# Building a minibinder along the strand of a UmuC domain

A tryptophan sat at the end of a β-strand in the target, a UmuC domain-containing protein from Paracoccaceae. It offered a binder both a broad aromatic ring to lean against and a backbone available for hydrogen bonding. An 86-residue minibinder was modelled against this site and then varied by swapping side chains. Every structure here was computed, and every change in binding was a prediction rather than a measurement.

Target sequence: MARWLLSIWLPRLASDVSLRGCPVEGPFALTLRASNAEQLHCLNEAASHAGLHRGMPLVDARAICPCLSTRPADPAREASALEALRRWASRYGPHAAKDGSDGLIVDVSGVPHLFGGEAELLADVEARLDRVEERDRRDAG

Starting binder: MNKYHILFMFRYDEDGKLKLVKVKAGYEFLADGSSDKKFFEEEKSQISSHMESVFKYLGLSEKGSKKIIKEIDEILDEFEKELEKQ

The two are predicted to dock like this:
């Protein structure tokens, strides 16, 4: 039996979760104190377009982008969101695991042929991944 | 709406060596490519660190890990070249 492994990486998970709960227009970043300074932890697209990146000191970010909106990161909320995604991902294999704060690793051995090949499996993952947050919000209403 | 994501599909061959099969990004690319290209370059710079974490979890040797990371880098470099042609 062929052994297959799927790695799912969600670089904007934390900012997407934060913005979904309380939307903000324009450049946005979550901040986290690391080592000796506040740094950008996760960004939206507008902040990235402004030339900001993860790990940048907050003071440097504000010099580049004075209009930047920020919130403190919430590691517990991030972990909770990733756990919900991990539970959802277990539909593709029995051993879905979290990888860091924004990734998943899934053993999908024996699964690609059920979807008609690995390309079809990835297409299904992408289609359903986009919908997971809708179910979380609908459960609240 | 779309969760920004990068998917990596791997398969173990008959010798038990991990092989990269496919990389798929779920970003929608605009016709001009400028916005997605800049963000893609940001994520590309972080891929090596991310993959080292994945491969450590999987128990790969440092040599095996570096080889696959080079393959990923080559695929992403080729993708960037295609974006520049558009």
């Amino acid at each position: 039996m062929a052994r297959w492994l799927l790695s799912i990486w969600l670089p904007r998970l934390a900012s997407d979760v934060s913005l979904r709960g309380c939307p903000v227009e324009g450049p946005f970043a979550l901040t986290l104190r690391a080592s000796n300074a506040e740094q950008l932890h996760c960004l939206n697209e507008a902040a990235s377009h402004a030339g900001l990146h993860r790990g940048m000191p907050l003071v440097d970010a504000r010099a580049i982008c004075p209009c930047l909106s920020t919130r403190p990161a919430d590691p517990a909320r991030e972990a909770s969101a990733l756990e919900a995604l991990r539970r959802w991902a277990s539909r593709y294999g029995p051993h879905a695991a979290k990888d860091g704060s924004d990734g998943l690793i899934v053993d999908v051995s024996g699964v690609p042929h059920l979807f008609g090949g690995e390309a079809e499996l990835l297409a299904d993952v992408e289609a359903r991944l986009d919908r997971v947050e809708e179910r979380d919000r609908r459960d609240a209403g | 709406m779309n969760k920004y994501h990068i998917l990596f599909m791997f398969r173990y061959d008959e010798d038990g060596k991990l092989k990269l099969v496919k990389v798929k990004a779920g970003y929608e690319f605009l016709a001009d490519g400028s916005s997605d290209k800049k963000f893609f370059e940001e994520e590309k710079s972080q891929i090596s660190s991310h993959m080292e974490s994945v491969f450590k979890y999987l128990g790969l040797s440092e040599k095996g890990s570096k080889k696959i990371i080079k393959e990923i880098d080559e695929i992403l470099d080729e993708f960037e070249k295609e974006l520049e042609k558009q």

The binder's first strand paired with the target's strand: binder I6, F8, F10 and Y12 made backbone hydrogen bonds with target W9, S7, L5 and R3, respectively. Binder I47 and H50 rested against that tryptophan, W9, while binder L7, M9, V21, K22 and K24 met the target helix that carried E118, L122 and E126.

Each variant was compared with the parent sequence, meaning the best design up to that point.

## The N-terminus and the binder's helix

Note on M1S with F39Q: predicted binding went up. On the binder's helix, F39 had leaned against target R12, whereas Q39 hydrogen-bonded to target S48. At the N-terminus, M1 had only grazed target E133, and S1 did the same to E134. An amide suits a serine hydroxyl, which made Q39 a plausible contributor, although the swaps were not tested separately. Both entered the parent sequence.

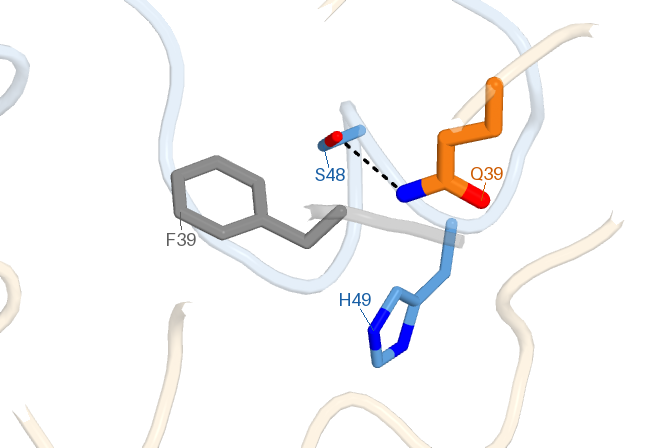
F39Q beside target S48 and H49, with the old binder laid onto the new pose, the old side chain in gray, the new one in orange and target residues in blue. The close-ups each come from a single predicted structure, whose polar contacts are dashed; some don't hold up in repeat predictions, and the text doesn't count them.

With S1Y and S53V, the binder was expected to bind the target less avidly. Position 1 traded a glancing contact with target E134 for one with D130, and position 53 only brushed target D99 as either serine or valine. These faint contacts did not explain the loss, and neither swap was kept.

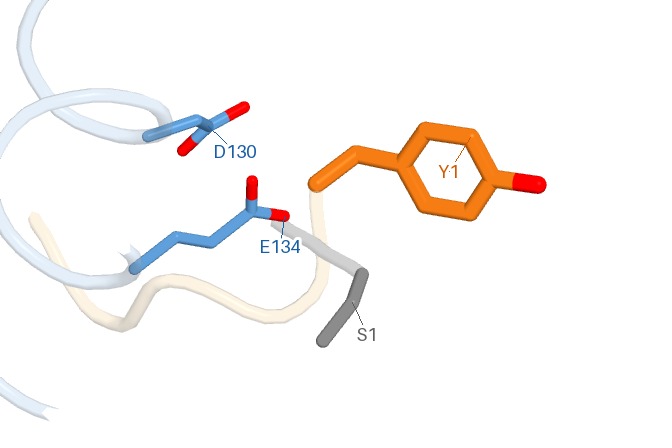
S1Y near target D130 and E134.

## The paired strands and their flanks

Put simply, F10Y with H50M made the modelled binder stick far less tightly. Y10 kept the backbone bond to target L5 and added side-chain contact with it. However, H50 had both touched and hydrogen-bonded to target W9, and M50 found no steady partner. The bond from binder Q39 to target S48 also disappeared. Losing a polar ring beside the tryptophan may have mattered, as may the added hydroxyl at position 10. The parent sequence stood.

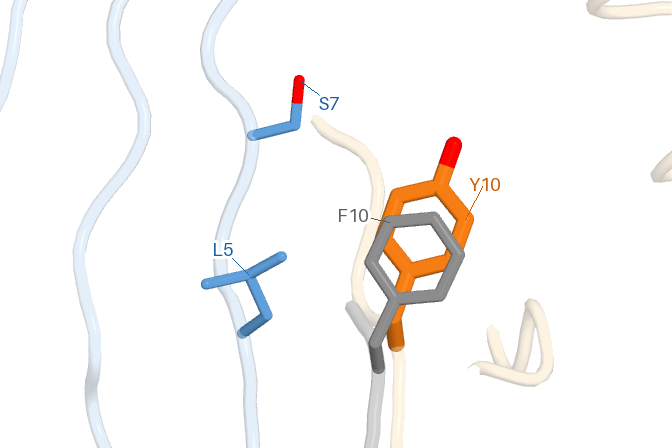
F10Y with target L5 and S7.

The predicted interaction between the target and the K3A, F10S variant suffered badly. A3 still touched target E133 but lacked K3's backbone hydrogen bond to D130. S10 stayed paired with target L5, while binder M9 and V21 lost touch with target E118. Serine is much smaller than phenylalanine and less inclined to form strands, so it may have supported this region poorly. The variant was dropped.

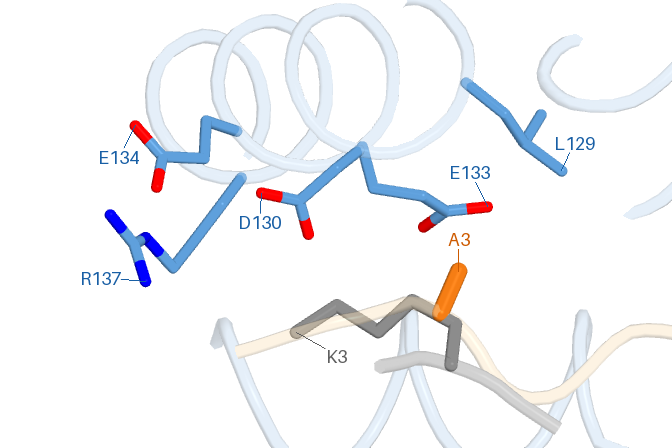
K3A among target L129, D130, E133, E134 and R137.

Note on F8Y with R11W: computed binding went down sharply. In the parent sequence, F8 had paired with and rested against target S7, and R11 had lain against target W4. The variant could not be placed reliably on the target, so there were no trustworthy new contacts to interpret. Neither swap was retained.

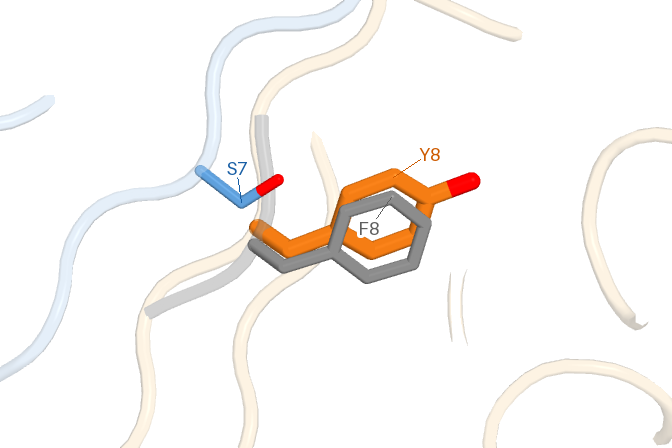
F8Y beside target S7.

With R11W and Y12E, the binder was predicted to hold the target less avidly. W11 reached beyond target W4 to A2 and R3. E12 kept the backbone pairing with target R3 and added a salt bridge to it, but gave up tyrosine's contact with L5. Binder V21 also parted from target E118. An exposed salt bridge competes with water and may not have repaid the lost packing. The parent sequence was unchanged.

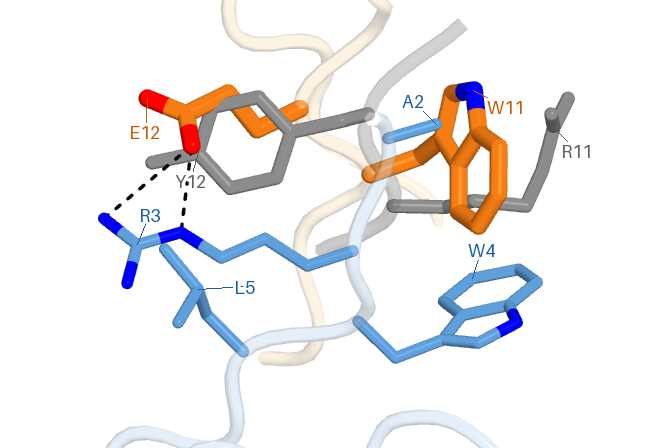
Y12E and R11W with target A2, R3, W4 and L5.

Put simply, F8Y with Q39I made for a much looser predicted grip. Y8 met target S7 just as F8 had, while I39 replaced the hydrogen bond to target S48 with packing against S48 and H49. A nonpolar side chain may have been a poor match for that polar patch. Yet both variants carrying F8Y had now fared very badly, so its hydroxyl was also a suspect. Both swaps were discarded.

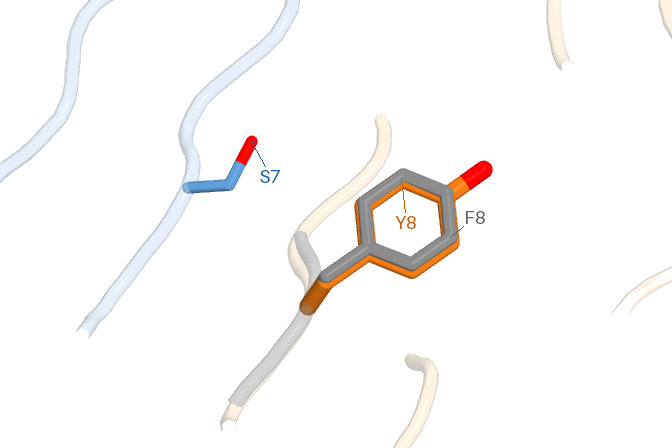
F8Y and target S7.

The modelled interaction between the target and the K3Y, L18F variant suffered heavily. K3 had touched target E133 and made a backbone bond to D130. Y3 kept that bond, nestled against target L13, R20 and L129, and hydrogen-bonded to R20 and the backbone of V132. F18 pressed against target L5, which L18 had hardly reached. Although binder E42 lost target H53, the contacts did not account for so large a decline. The variant was set aside.

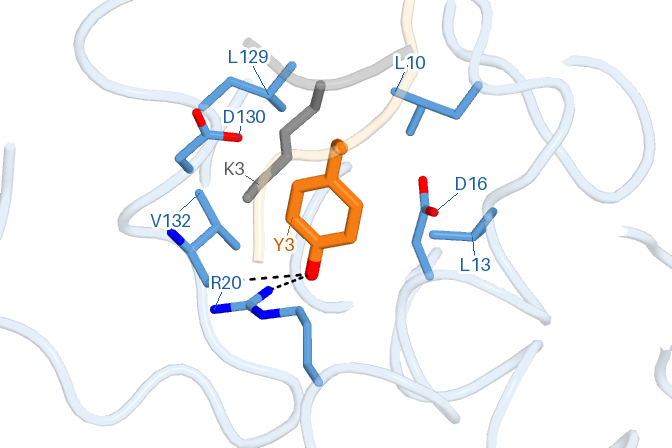
K3Y amid target L13, D16, R20, L129, D130 and V132.

## Against the target's helices

Note on L7Q with Q39E: predicted binding rose. L7 had sat against target I8, L122 and V125. Q7 let go of I8, kept the other contacts and hydrogen-bonded to the backbone of L122. E39 preserved Q39's bond to target S48 and added one to H49, while binder N2 settled against target L10 and L129.

Glutamine can pack with its stem while bonding with its tip, and a carboxylate can accept hydrogen bonds from both serine and histidine. Either swap could therefore have helped, and both were carried into the parent sequence.

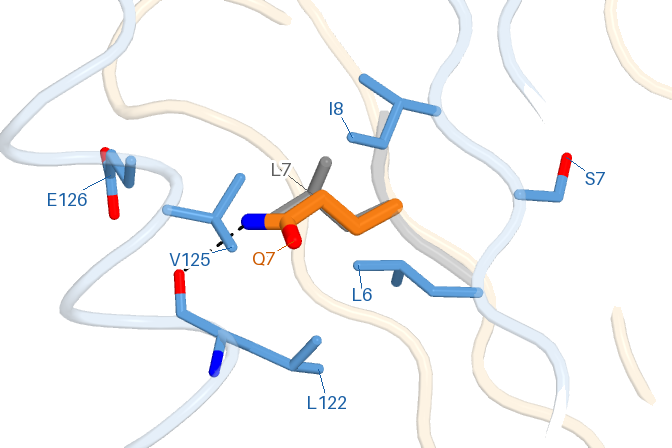
L7Q with target I8, L122, V125 and E126.

With M9I and Y12Q, the binder was expected to bind far less avidly. M9 had reached among target W4, E118, L121 and L122, but I9 merely skimmed S7. The whole pose shifted: position 12, formerly paired with target R3, now paired with W9 and contacted L10 and D16. A short, β-branched isoleucine may have been unable to fill the space that flexible methionine occupied. Neither swap survived.

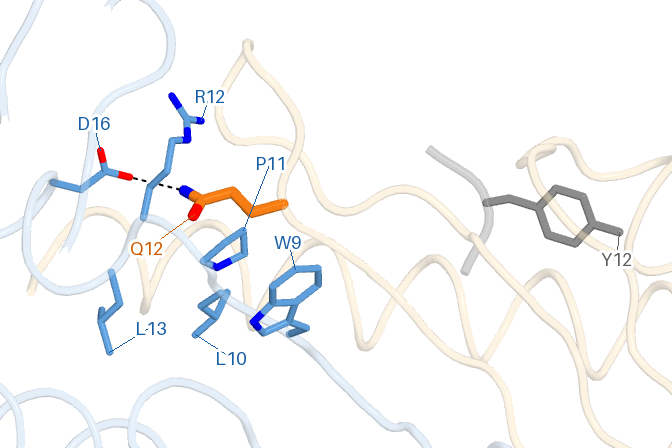
Y12Q with target W9, L10 and D16, the old binder laid onto the new pose.

Put simply, K24L with H50N made the binder stick much less tightly in the prediction. K24 had stretched across target L122 and A123 to form a salt bridge with E126, whereas L24 reached only L122. N50 still touched target W9, though without histidine's ring, and binder N2 lost its hold on target L10 and L129. The missing charge and the missing ring were both plausible costs. The parent sequence remained.

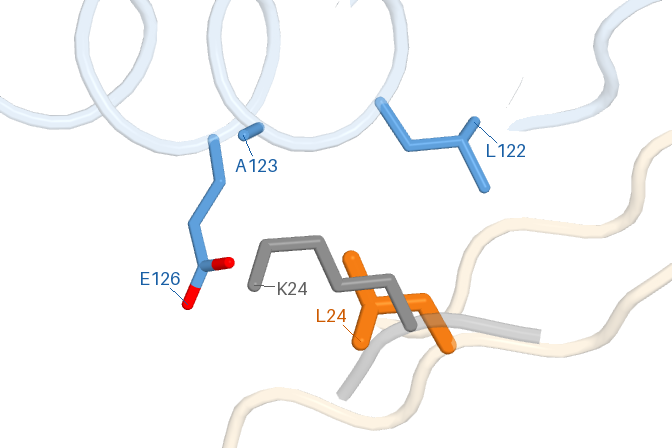
K24L facing target L122, A123 and E126.

## The loops and the rim

The computed interaction between the target and the Y12Q, E42H variant suffered. This time Q12 stayed paired with target R3 and added a hydrogen bond to it, but lost tyrosine's packing against R3 and L5. H42 kept E42's contact with target H53 and also hydrogen-bonded to it, while binder E39 lost its bond to target H49. The result fit a preference for an aromatic ring at position 12, and hinted that Y12Q alone had not forced the earlier shift in pose. The swaps were not kept.

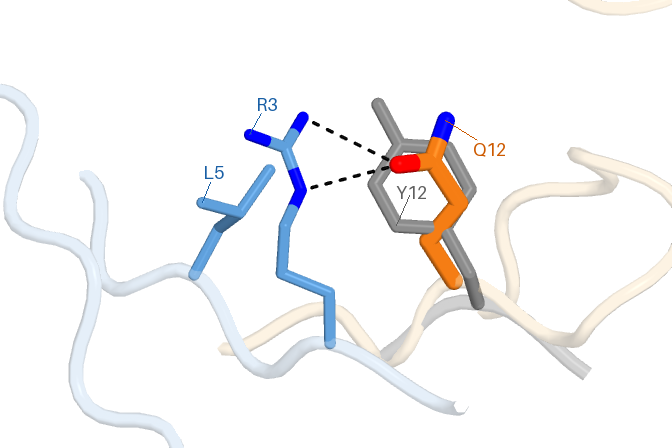
Y12Q beside target R3 and L5.

Note on H5F with D32E: predicted binding stayed about where it was. F5 touched target L10, E126 and L129 as H5 had, suggesting that either ring could serve. E32 lost D32's contact with target H49 and remained close to the like-charged target E45. With no clear gain, the parent sequence stayed.

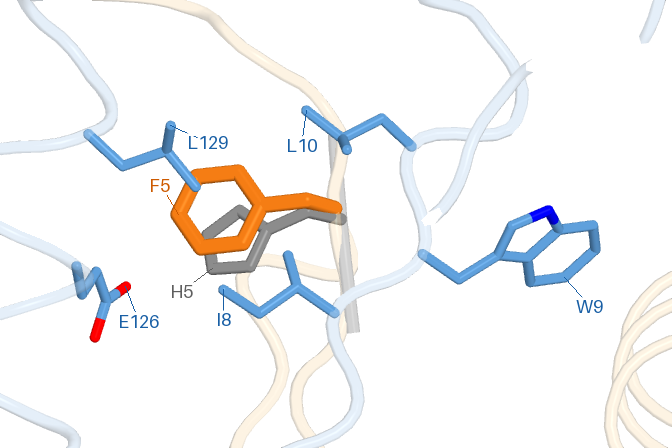
H5F with target L10, E126 and L129.

With Y4F and D32N, the binder was predicted to bind much as before. F4 lay against target P11 and R12 just like Y4, so the hydroxyl appeared dispensable. N32 removed the negative charge near target E45 but scarcely reached H49. The repulsion may have been minor, or its relief may have been offset by lost contacts, including binder Y27's backbone bond to target E126. Neither swap was adopted.

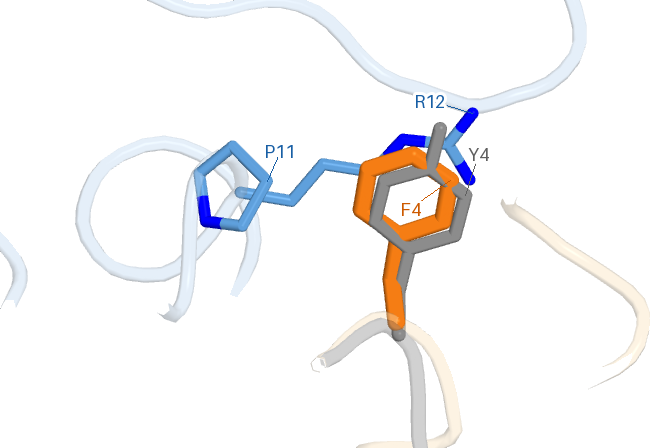
Y4F against target P11 and R12.

## Side chains of the binder's sheet

Put simply, K3G with F8A made the modelled binder stick far more weakly. G3 barely reached target D130, where K3 had rested. A8 kept the backbone bond to target S7 but lost the side-chain packing, and binder N2 came away from target L10 and L129. Glycine may have loosened the loop, and alanine may have left a gap where the ring had been. The variant was dropped.

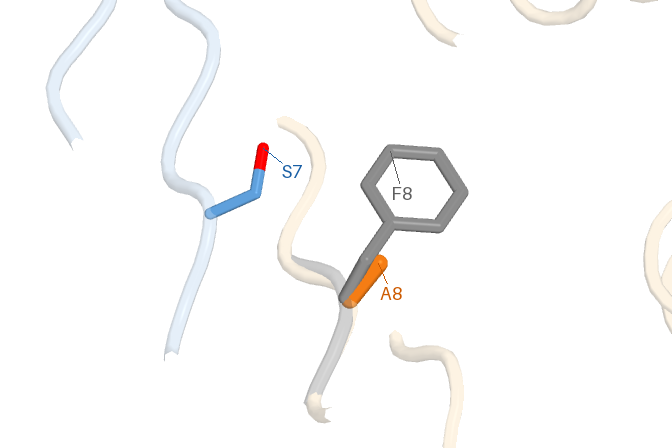
F8A opposite target S7.

The predicted interaction between the target and the F10H, L18R variant suffered greatly. F10 had paired with target L5, and L18 had lightly brushed the same residue. No dependable pose emerged for the variant, so the idea that polar side chains were unwelcome near this leucine remained an inference. The parent sequence held.

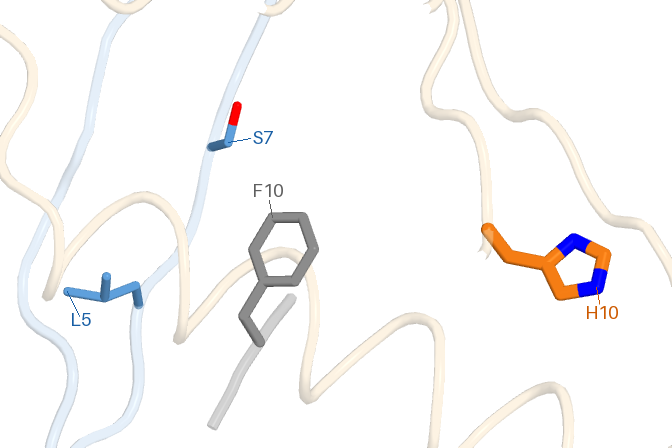
F10H with target L5 and S7, the variant laid onto the earlier design's pose.

Note on V21T with E39I: computed binding fell steeply. V21 had nestled against target W4 and E118, and T21 kept W4 while hydrogen-bonding to E118. I39 made no lasting target contact, giving up E39's bonds to S48 and H49. This echoed the earlier isoleucine at position 39, although neither variant isolated it. Both swaps were left behind.

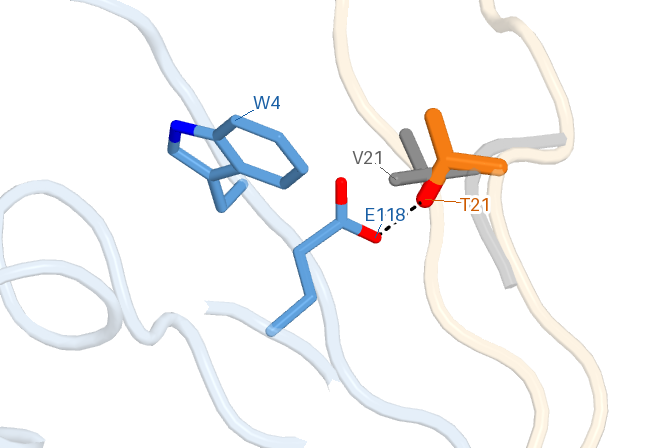
V21T with target W4 and E118.

With R11L and Q46H, the binder was expected to bind the target much less avidly. R11 had lain against target W4, while Q46 had only skirted target W9, H53 and R54. The variant's placement was too uncertain for its contacts to explain the result. Arginine's long, flat-tipped side chain may have suited the tryptophan better than leucine did. Neither swap was kept.

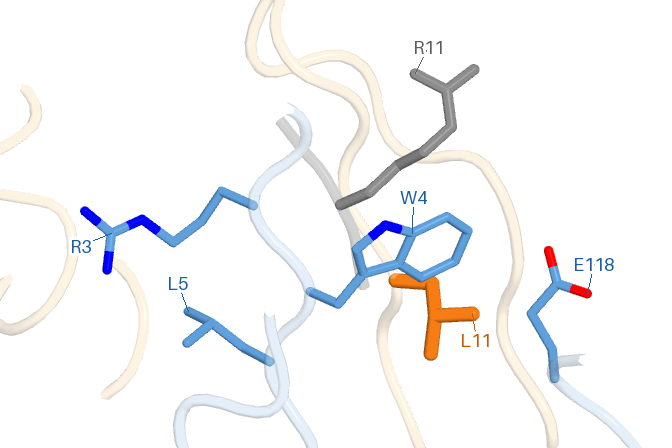
R11L near target R3, W4, L5 and E118.

## The interface as a whole

The best design overall was the L7Q, Q39E variant, which differed from the start by M1S, L7Q and F39E. It was predicted to bind better than the starting binder, and its interface was modelled with confidence.

Final binder: SNKYHIQFMFRYDEDGKLKLVKVKAGYEFLADGSSDKKEFEEEKSQISSHMESVFKYLGLSEKGSKKIIKEIDEILDEFEKELEKQ

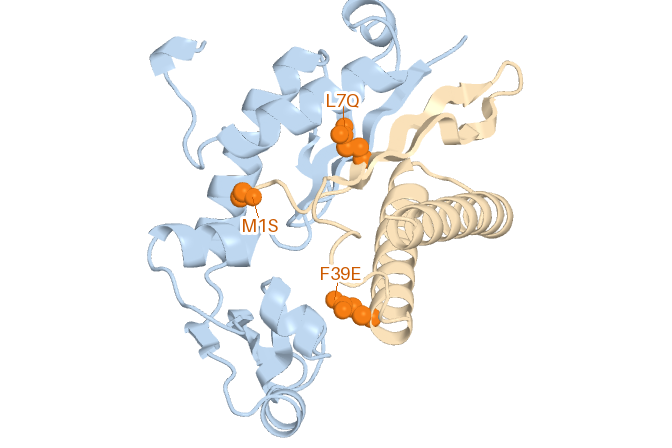
The whole final complex, with the target in pale blue, the binder in pale orange and side chains that differ from the start as orange spheres.

Because the swaps came in pairs, the lessons for single positions were inferences. The predictions favored a binder strand paired through positions 6, 8, 10 and 12 with target W9, S7, L5 and R3. Along it, they favored phenylalanine at 8 and 10, flexible methionine at 9, arginine at 11 and tyrosine at 12. Around it, the best design kept histidine at 50 against target W9, valine at 21 against target W4, and lysine at 24 opposite target E126.

They also favored a hydrogen-bonding side chain at binder position 39, facing target S48 and H49, with the best result pairing glutamate there with glutamine at 7. Binder loop positions 4, 5 and 32 appeared to tolerate conservative swaps.

The predictions argued against isoleucine at 9 or 39, against shrinking the rings at 8 and 10 or making them more polar, and against trading the ring at 12 for a polar contact. Extra bulk at the edges brought no predicted benefit, even when it added contacts. What they favored was a strand held in register by its existing side chains, with polar groups placed where the target offered them a partner.